User: The target is a UspA domain-containing protein from Actinomycetes.

Target sequence: MTVLIGYVPTPVGEAALEAGLVEAAAHGDDAVILNSPRRGSTVDANLVGPEAEARLVAAAAERGVTASVDHAEHGADIVDAFSTAIERTGARLVVIGLRRRSPVGKLVMGSDAQRLLLELDAPVLAVKPAR

Starting minibinder sequence: QLLDDKNPFLMLKFVSKEIAKKDREVKESFTFGGKTYNFTYKVKKGVSKSSGILAIDDKGNAEFVQLN

A model of the two together, with the target as the first chain:
Amino acid sequence: MTVLIGYVPTPVGEAALEAGLVEAAAHGDDAVILNSPRRGSTVDANLVGPEAEARLVAAAAERGVTASVDHAEHGADIVDAFSTAIERTGARLVVIGLRRRSPVGKLVMGSDAQRLLLELDAPVLAVKPAR
Amino acid sequence: QLLDDKNPFLMLKFVSKEIAKKDREVKESFTFGGKTYNFTYKVKKGVSKSSGILAIDDKGNAEFVQLN
């Protein structure tokens, strides 16, 4: 079986990676790490290049998980990108990160995380980074 | 809404695609990080998909909200 992990090189993406690899290891699954750059993105530096891909695959292997890095189609809507990846991989679970709330408030789920939780036709695990 | 009333540490959306032939309650569990979280949801006759969100705060309190 396959765990699909939504990843960007930020604390939110690292939380998703950690949780997704733990889950995959526990069930003997492989992992697909989906790097999904967004059109109006506030973090264009979130693209994963070849060296980062190698590090992600190595991190998975340290947990006994076979992983690959995949990239969303350029310009794709985030729900569409994840849906396409689910169909391609047969993923049983999608893992994403939750953004921490500002200092004055509660945890605020970003619009992407909310859309993925509500709109994907698949199980979704969302986790916040450790502090 | 669930997100506004809690400080969730972990959220799981579950999805069941079984078509229920009768109204009934279903018990489910989710294990993560060595902890098991139990929840119950209702399925209605003829509904082709059931889904809900399990939200867990940083104190380990769990709340389940069924979506359909």
């Amino acid at each position: 079986m396959t765990v699909l992990i939504g990843y960007v090189p930020t604390p939110v993406g690292e939380a998703a990676l950690e949780a997704g690899l733990v889950e995959a290891a526990a069930h003997g699954d492989d992992a697909v790490i989906l790097n999904s750059p967004r059109r109006g993105s506030t973090v264009d530096a979130n693209l994963v290049g070849p060296e980062a891909e190698a590090r992600l695959v190595a991190a998975a292997a340290e947990r006994g998980v076979t992983a690959s890095v995949d990239h969303a189609e350029h310009g794709a809507d985030i729900v569409d990108a994840f849906s396409t990846a689910i169909e391609r991989t047969g993923a049983r679970l999608v893992v994403i990160g939750l953004r921490r709330r500002s200092p004055v408030g509660k945890l605020v789920m970003g619009s992407d995380a909310q859309r993925l939780l509500l709109e994907l036709d698949a199980p979704v695990l969302a986790v916040k980074p450790a502090r | 809404q669930l997100l506004d009333d809690k400080n969730p540490f972990l959220m799981l959306k579950f999805v069941s695609k079984e078509i229920a032939k009768k109204d009934r309650e279903v018990k489910e569990s989710f294990t993560f990080g060595g902890k098991t979280y139990n929840f119950t949801y209702k399925v209605k006759k003829g509904v082709s998909k059931s889904s809900g969100i399990l939200a867990i705060d940083d104190k380990g309190n769990a709340e389940f909200v069924q979506l359909n």

Reply: All structures and outcomes here are computed rather than measured, with each swap judged by how a structure prediction model rates the interface.

User: What does the binder swap Phe9Glu do?

Reply: Predicted binding is greatly improved, and this design becomes the current lead. On the binder's first strand, Phe9 rests against the target's Lys128 and shares a backbone hydrogen bond with it. Glu9 keeps that bond and adds salt bridges to target Arg100 and Arg131, suggesting that this basic patch suits an acid better than an aromatic ring. Binder Asn7 and Pro8 also gain hydrogen bonds to Lys128, while binder Leu12 leaves target Leu125.

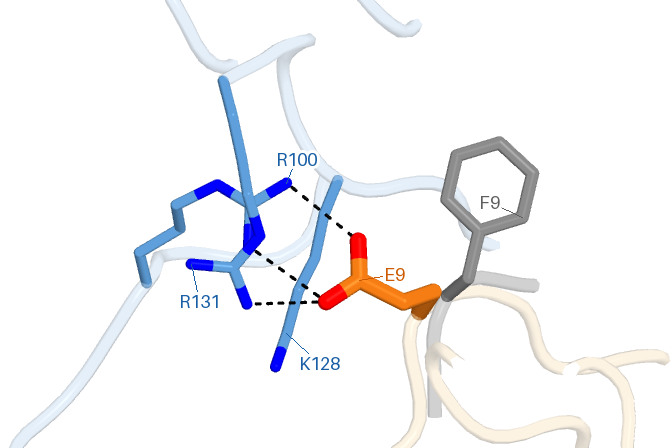
Phe9Glu is shown with the old side chain in gray, the new one in orange, and target Arg100, Lys128 and Arg131 in blue. Each close-up shows one of several predicted models, with close polar atoms joined by dashes; the description keeps to bonds found in a majority of the models.

User: And Lys13Gln, further along that strand?

Reply: Predicted affinity decreases sharply, so Lys13 stays. The lysine donates hydrogen bonds to the backbone of target Leu117, Leu118 and Leu120, where a helix ends. Of these, glutamine reaches only Leu117, and it also stops packing against target Val124. A positive amine probably suits the exposed carbonyl oxygens at a helix end better than a neutral amide does.

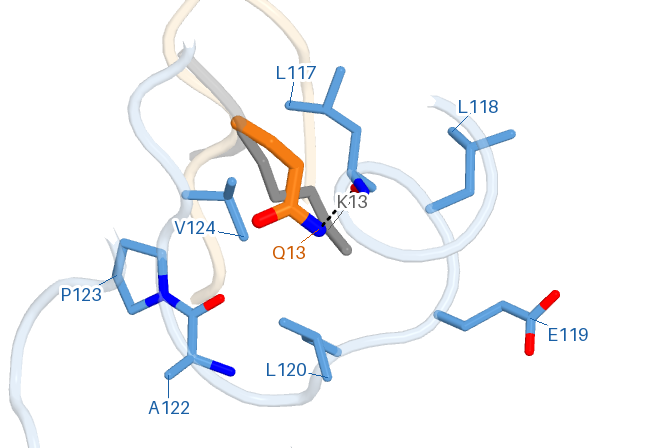
Lys13Gln appears beside target Leu117, Leu118, Leu120 and Val124.

User: How do Met11Ile and Asp58Glu fare together?

Reply: The design is superior by the score, and both swaps enter the current lead. Like methionine, Ile11 on the first strand touches target Leu98 and Leu117 and pairs its backbone with target Ala126. In a binder loop, Asp58 only grazes target Arg131, and Glu58 has no stable partner. These contacts do not explain the gain, and neither swap can be credited alone.

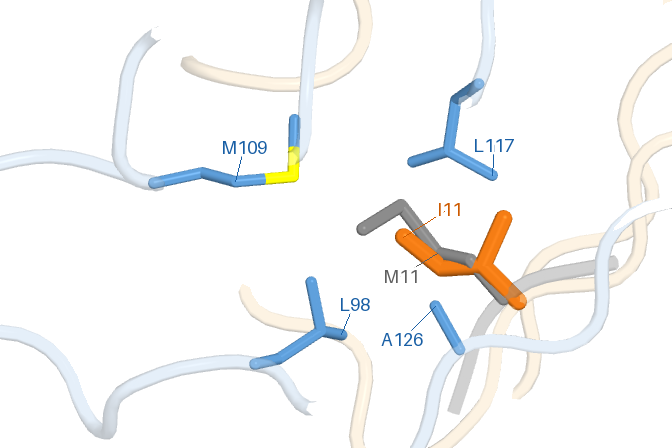
Met11Ile is drawn with target Leu98, Met109, Leu117 and Ala126.

User: What about Gln1Val, at the binder's N-terminus?

Reply: Predicted binding is reduced, and the swap is dropped. Gln1 forms a hydrogen bond with target Gln114. Valine's side chain cannot do so and finds no lasting contact instead, which may account for the decline.

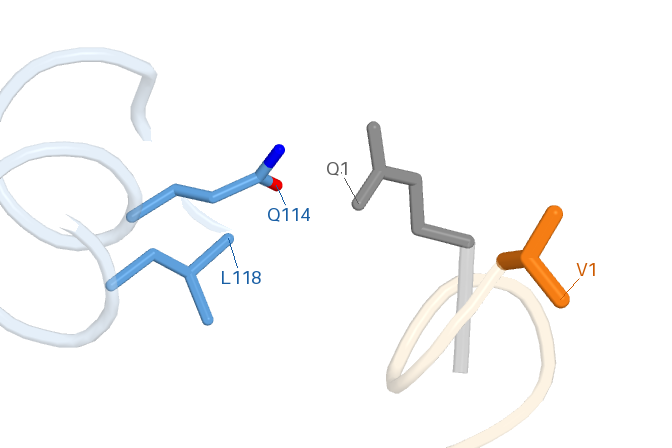
Gln1Val is shown with target Gln114 and Leu118.

User: Suppose the first strand takes Leu10Tyr and Lys13Arg?

Reply: That design is far inferior to the current lead by the score. Leu10 lies against target Leu125 and Val127, whereas Tyr10 retains only Val127. Arg13 still bonds to the target's helix end, even adding Leu118, but no longer packs against target Val124. Binder Glu9 also loses its backbone bond to target Lys128, and binder Lys17 its salt bridge to target Asp121. The bulkier pair may unsettle the strand, though their effects cannot be separated.

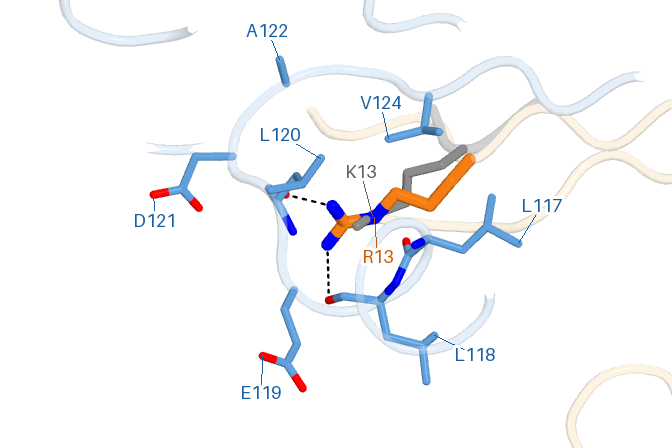
Lys13Arg is pictured with target Leu117, Leu118, Leu120, Asp121 and Val124.

User: What happens with Glu9Trp?

Reply: Predicted affinity decreases, so Glu9 remains. Tryptophan keeps the backbone bond and leans on target Val127 and Lys128, but gives up the salt bridge to target Arg100. Binder Leu3 also slips off target Met109. The new packing apparently cannot make up for these losses, even with binder Glu58 now pairing with Lys128.

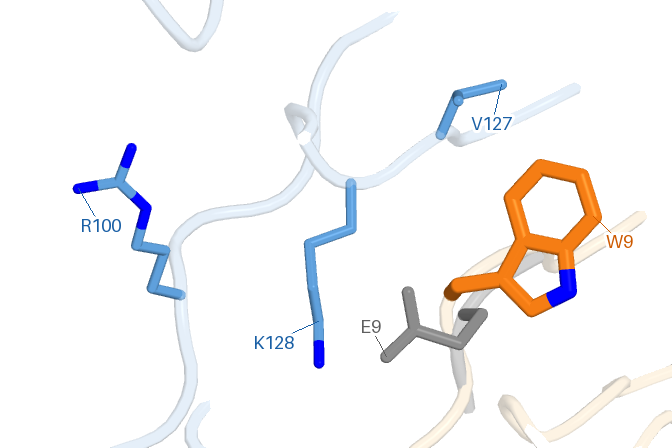
Glu9Trp appears with target Arg100, Val127 and Lys128.

User: And Ile11Leu combined with Lys17Ala?

Reply: Predicted binding is much reduced, and neither swap is kept. Leu11 holds on to target Leu98 but loses isoleucine's contact with target Leu117. In the loop after the strand, Ala17 removes the salt bridge to target Asp121. Either the looser hydrophobic fit or the missing charge pair could be responsible, or both.

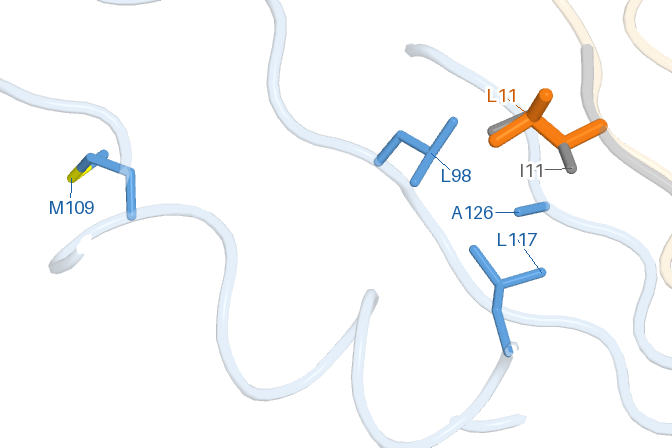
Ile11Leu is shown among target Leu98, Met109, Leu117 and Ala126.

User: What do Leu3Lys and Asn7Gln do in the binder's opening loop?

Reply: They make the design inferior by the score, so the current lead stands. Position 3 trades a hydrophobic contact with target Met109 for one with target Arg131, bringing like charges together. Asn7 touches target Arg101 and hydrogen-bonds to target Lys128, while the longer glutamine holds neither. Both changes plausibly loosen the loop's grip.

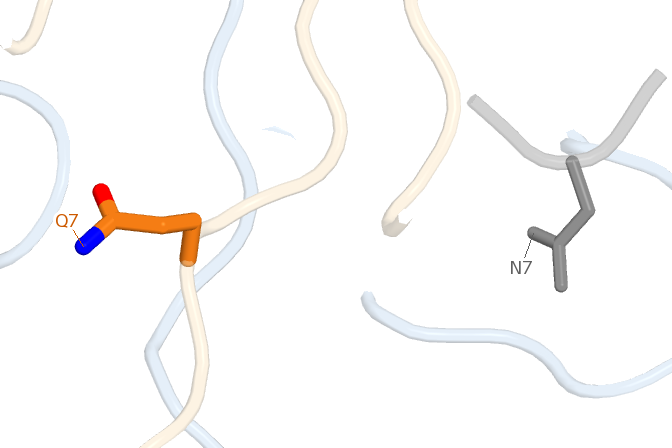
Asn7Gln is shown with the old binder overlaid on the new pose and no target residue near enough to draw.

User: How does Leu12Arg compare?

Reply: Predicted affinity decreases, and the swap is set aside. Leu12, on the first strand, only brushes target Val124. Arginine reaches target Leu125, but binder Phe30 loses its own contact with that leucine, and binder Phe32 parts from target Ala19. A long, charged side chain may disturb this hydrophobic cluster.

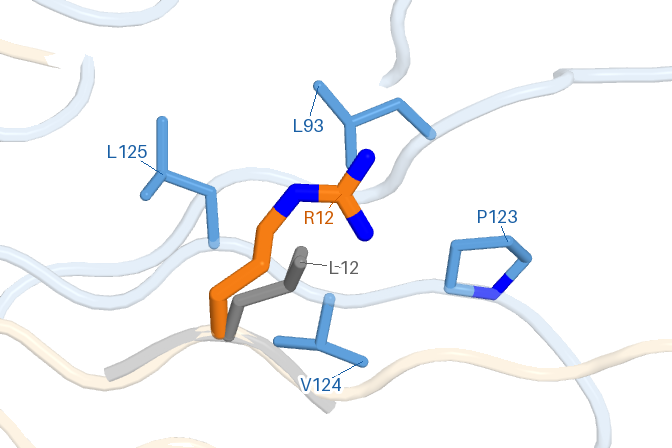
Leu12Arg is drawn beside target Leu93, Pro123, Val124 and Leu125.

User: What about Phe32Leu, on the second strand?

Reply: Predicted binding is reduced, so Phe32 stays. Its ring spans target Ala19 and Leu125, while the smaller leucine reaches only Leu125. Binder Phe30 and Val15 also lose contacts with target Leu125 and Pro123, respectively. The ring's breadth seems to matter more than the packing that binder Leu2 and Leu67 gain around target Leu118.

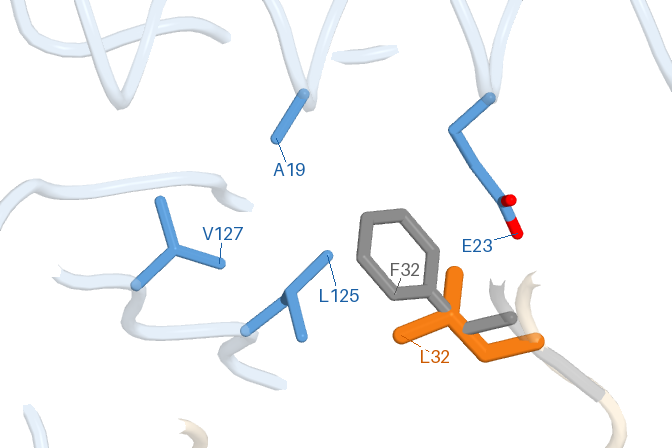
Phe32Leu appears with target Ala19, Glu23, Leu125 and Val127.

User: What is the effect of Glu9Leu?

Reply: There is a large decrease in predicted affinity, and the current lead holds. Leucine preserves the backbone bond to target Lys128 but cannot form glutamate's salt bridge with target Arg100. Binder Glu58 picks up that arginine without rescuing the design, which suggests that the acid is most useful at position 9 itself.

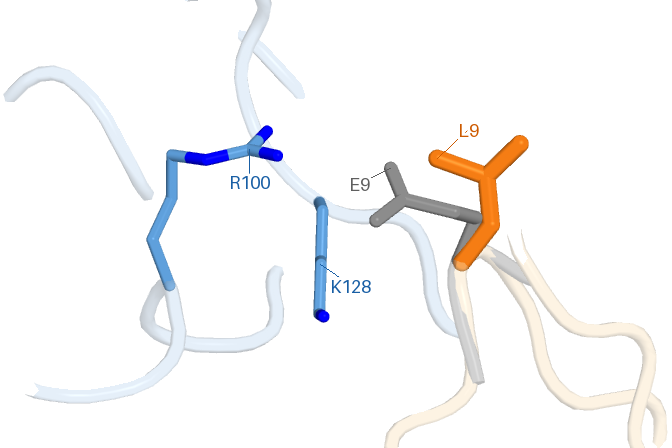
Glu9Leu is pictured near target Arg100 and Lys128.

User: And Phe30Gln, on the second strand?

Reply: Predicted binding is essentially unchanged, and the current lead keeps Phe30. Glutamine gives up the ring's contact with target Leu125, while binder Leu10 loses target Val127 and binder Phe32 loses target Ala19. The contacts do not explain why this costs so little, but Phe30 appears dispensable.

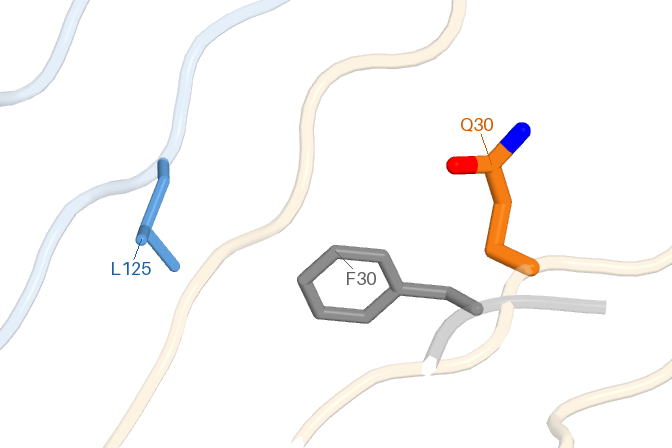
Phe30Gln is shown with target Leu125.

User: What does Ile11Ala do?

Reply: The design is about level by the score, so Ile11 stays. Alanine loses target Leu98 but still touches target Leu117 and keeps the backbone bond to target Ala126. New contacts may compensate: binder Asp4 bonds to target Gln114, binder Pro8 meets target Met109, and binder Glu9 forms a salt bridge with target Lys128. A large side chain seems unnecessary here.

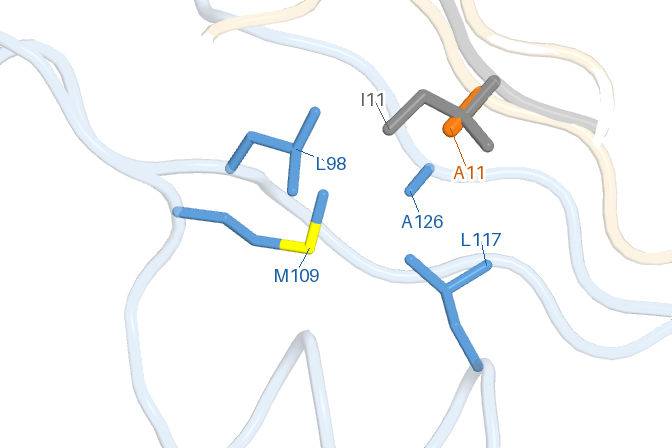
Ile11Ala is drawn among target Leu98, Met109, Leu117 and Ala126.

User: How about Gln1Ile together with Lys13Leu?

Reply: Predicted affinity decreases steeply, and both swaps are discarded. Ile1 exchanges the hydrogen bond to target Gln114 for contact with target Leu118. Leu13 nestles against target Leu117 and Leu118, but its side chain cannot bond to the helix end as lysine's does. Hydrophobic contact looks like a poor substitute for these polar interactions, although each swap's share is unknown.

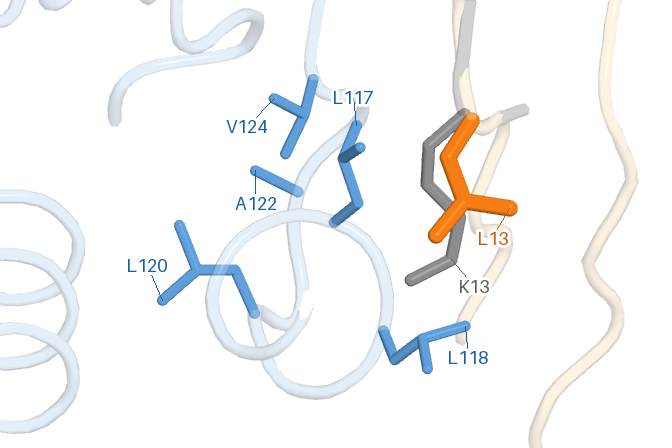
Lys13Leu appears beside target Leu117, Leu118, Leu120, Ala122 and Val124.

User: What comes of Glu9Lys with Ile11Phe?

Reply: The design is far inferior by the score and is not carried forward. Lys9 loses the salt bridge to target Arg100 and brings positive charge to a basic patch. Phe11 adds target Leu107 and Met109 to isoleucine's partners, but the binder shifts, and its Leu3, Val15 and Phe30 lose contacts. Charge repulsion, crowding by the ring or both may be at work.

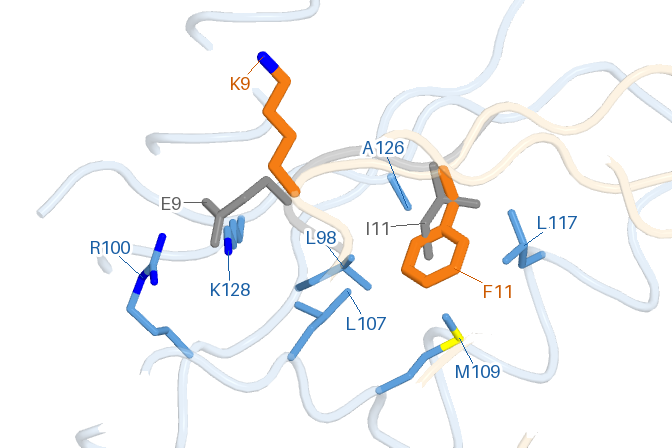
Ile11Phe and Glu9Lys are shown with target Leu98, Arg100, Leu107, Met109, Leu117 and Lys128.

User: And Ile11Gly?

Reply: Predicted binding is strongly reduced, leaving the current lead in place. The backbone bond to target Ala126 survives, but packing against target Leu98 and Leu117 disappears. Since alanine is tolerated, the likely problem is the loss of all side-chain contact, or glycine's flexibility, which tends to destabilize strands.

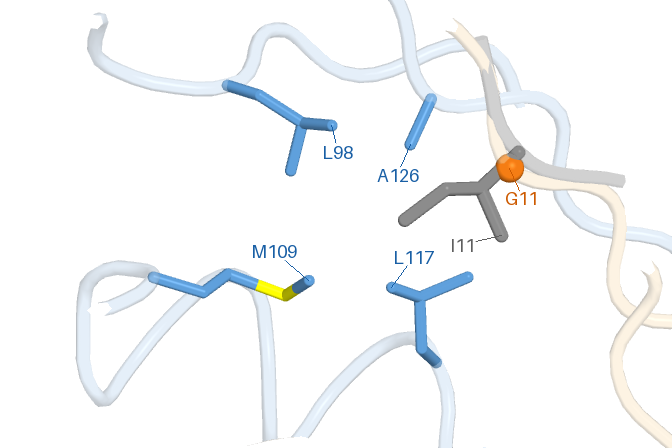
Ile11Gly is pictured with target Leu98, Met109, Leu117 and Ala126.

User: What if Glu9Pro and Leu10Tyr come together?

Reply: Predicted affinity decreases greatly, so neither is adopted. Pro9 rests on target Lys128 and keeps a backbone bond to it, but the salt bridge to target Arg100 is gone. Tyr10 touches target Leu125 and Val127 just as leucine does, yet the binder settles in a different position. The missing charge, proline's rigidity and tyrosine's bulk could each contribute.

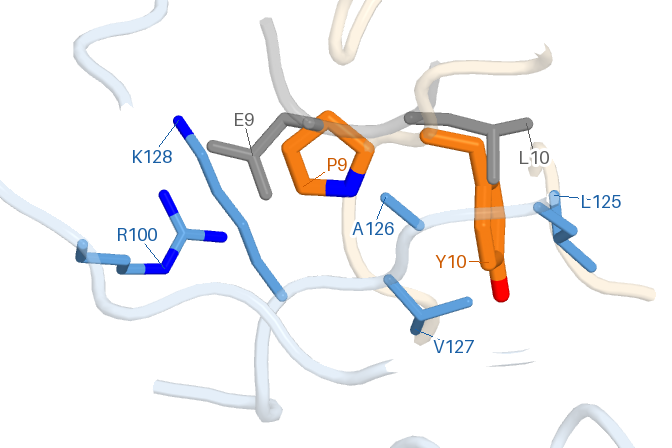
Glu9Pro and Leu10Tyr appear with target Arg100, Leu125, Ala126, Val127 and Lys128.

User: How does Leu12Tyr fare?

Reply: Predicted binding is improved, making this design the current lead. Where leucine only skims target Val124, tyrosine lies against target Pro123. Aromatic rings often stack well on proline, which may explain why this side chain helps where arginine does not.

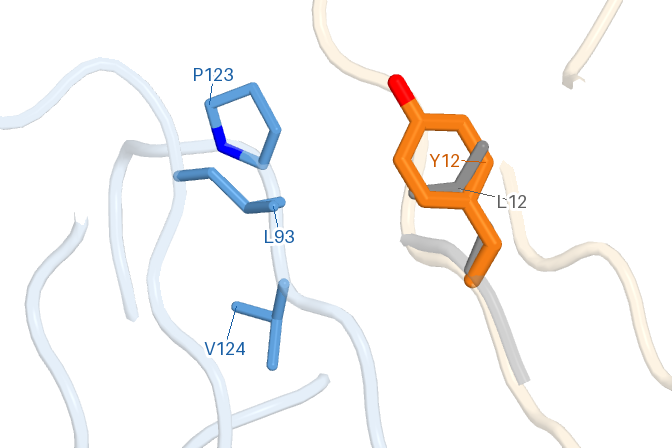
Leu12Tyr is drawn beside target Leu93, Pro123 and Val124.

User: What about Glu25Thr?

Reply: Predicted binding is about the same, and the current lead retains Glu25. Neither side chain at this second-strand position makes a persistent contact with the target, consistent with the lack of effect.

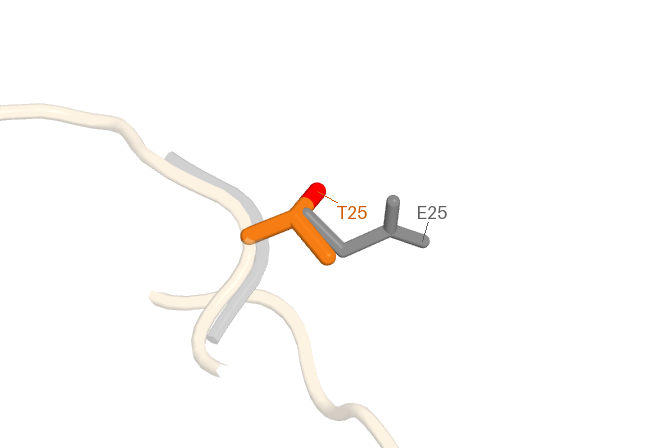
Glu25Thr is shown with no target residue close enough to include.

User: Which design comes out best overall?

Reply: It is the one carrying Phe9Glu, Met11Ile, Leu12Tyr and Asp58Glu. Its predicted binding is greatly improved over the start, and its interface is modelled with confidence. In this model, binder Glu58 joins Glu9 in forming a salt bridge with target Arg131.

Final sequence: QLLDDKNPELIYKFVSKEIAKKDREVKESFTFGGKTYNFTYKVKKGVSKSSGILAIDEKGNAEFVQLN

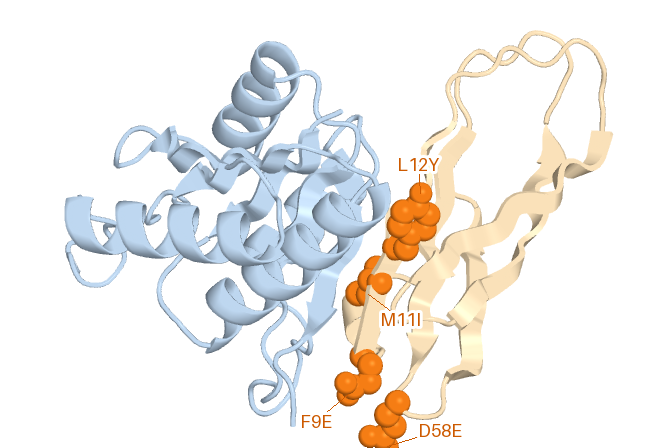
The whole final complex shows the target in pale blue and the binder in pale orange, with side chains that differ from the start as orange spheres.

User: So what does this target want from a binder?

Reply: The predictions favor a binder strand that pairs with the target's backbone at Val124 and Ala126, with a charged anchor on either side. Binder position 9 does best with glutamate, facing target Arg100 and Arg131. Position 13 does best with lysine, bonding to the target's helix end around Leu117.

Between those anchors, they favor isoleucine or alanine at 11, toward target Leu117, and tyrosine at 12, against target Pro123. Binder Leu10 and Phe32 cover the hydrophobic surface around target Leu125, and Gln1 is preferred to valine. Binder Leu3, Asn7, Leu10 and Lys17 look worth keeping, though the evidence comes only from paired swaps. Positions 25 and 30 appear more forgiving.

The predictions disfavor hydrophobic residues at 9, glutamine at 13, glycine at 11, arginine at 12 and leucine in place of the ring at 32. Extra hydrophobic contact does not appear to repay the loss of either charged anchor.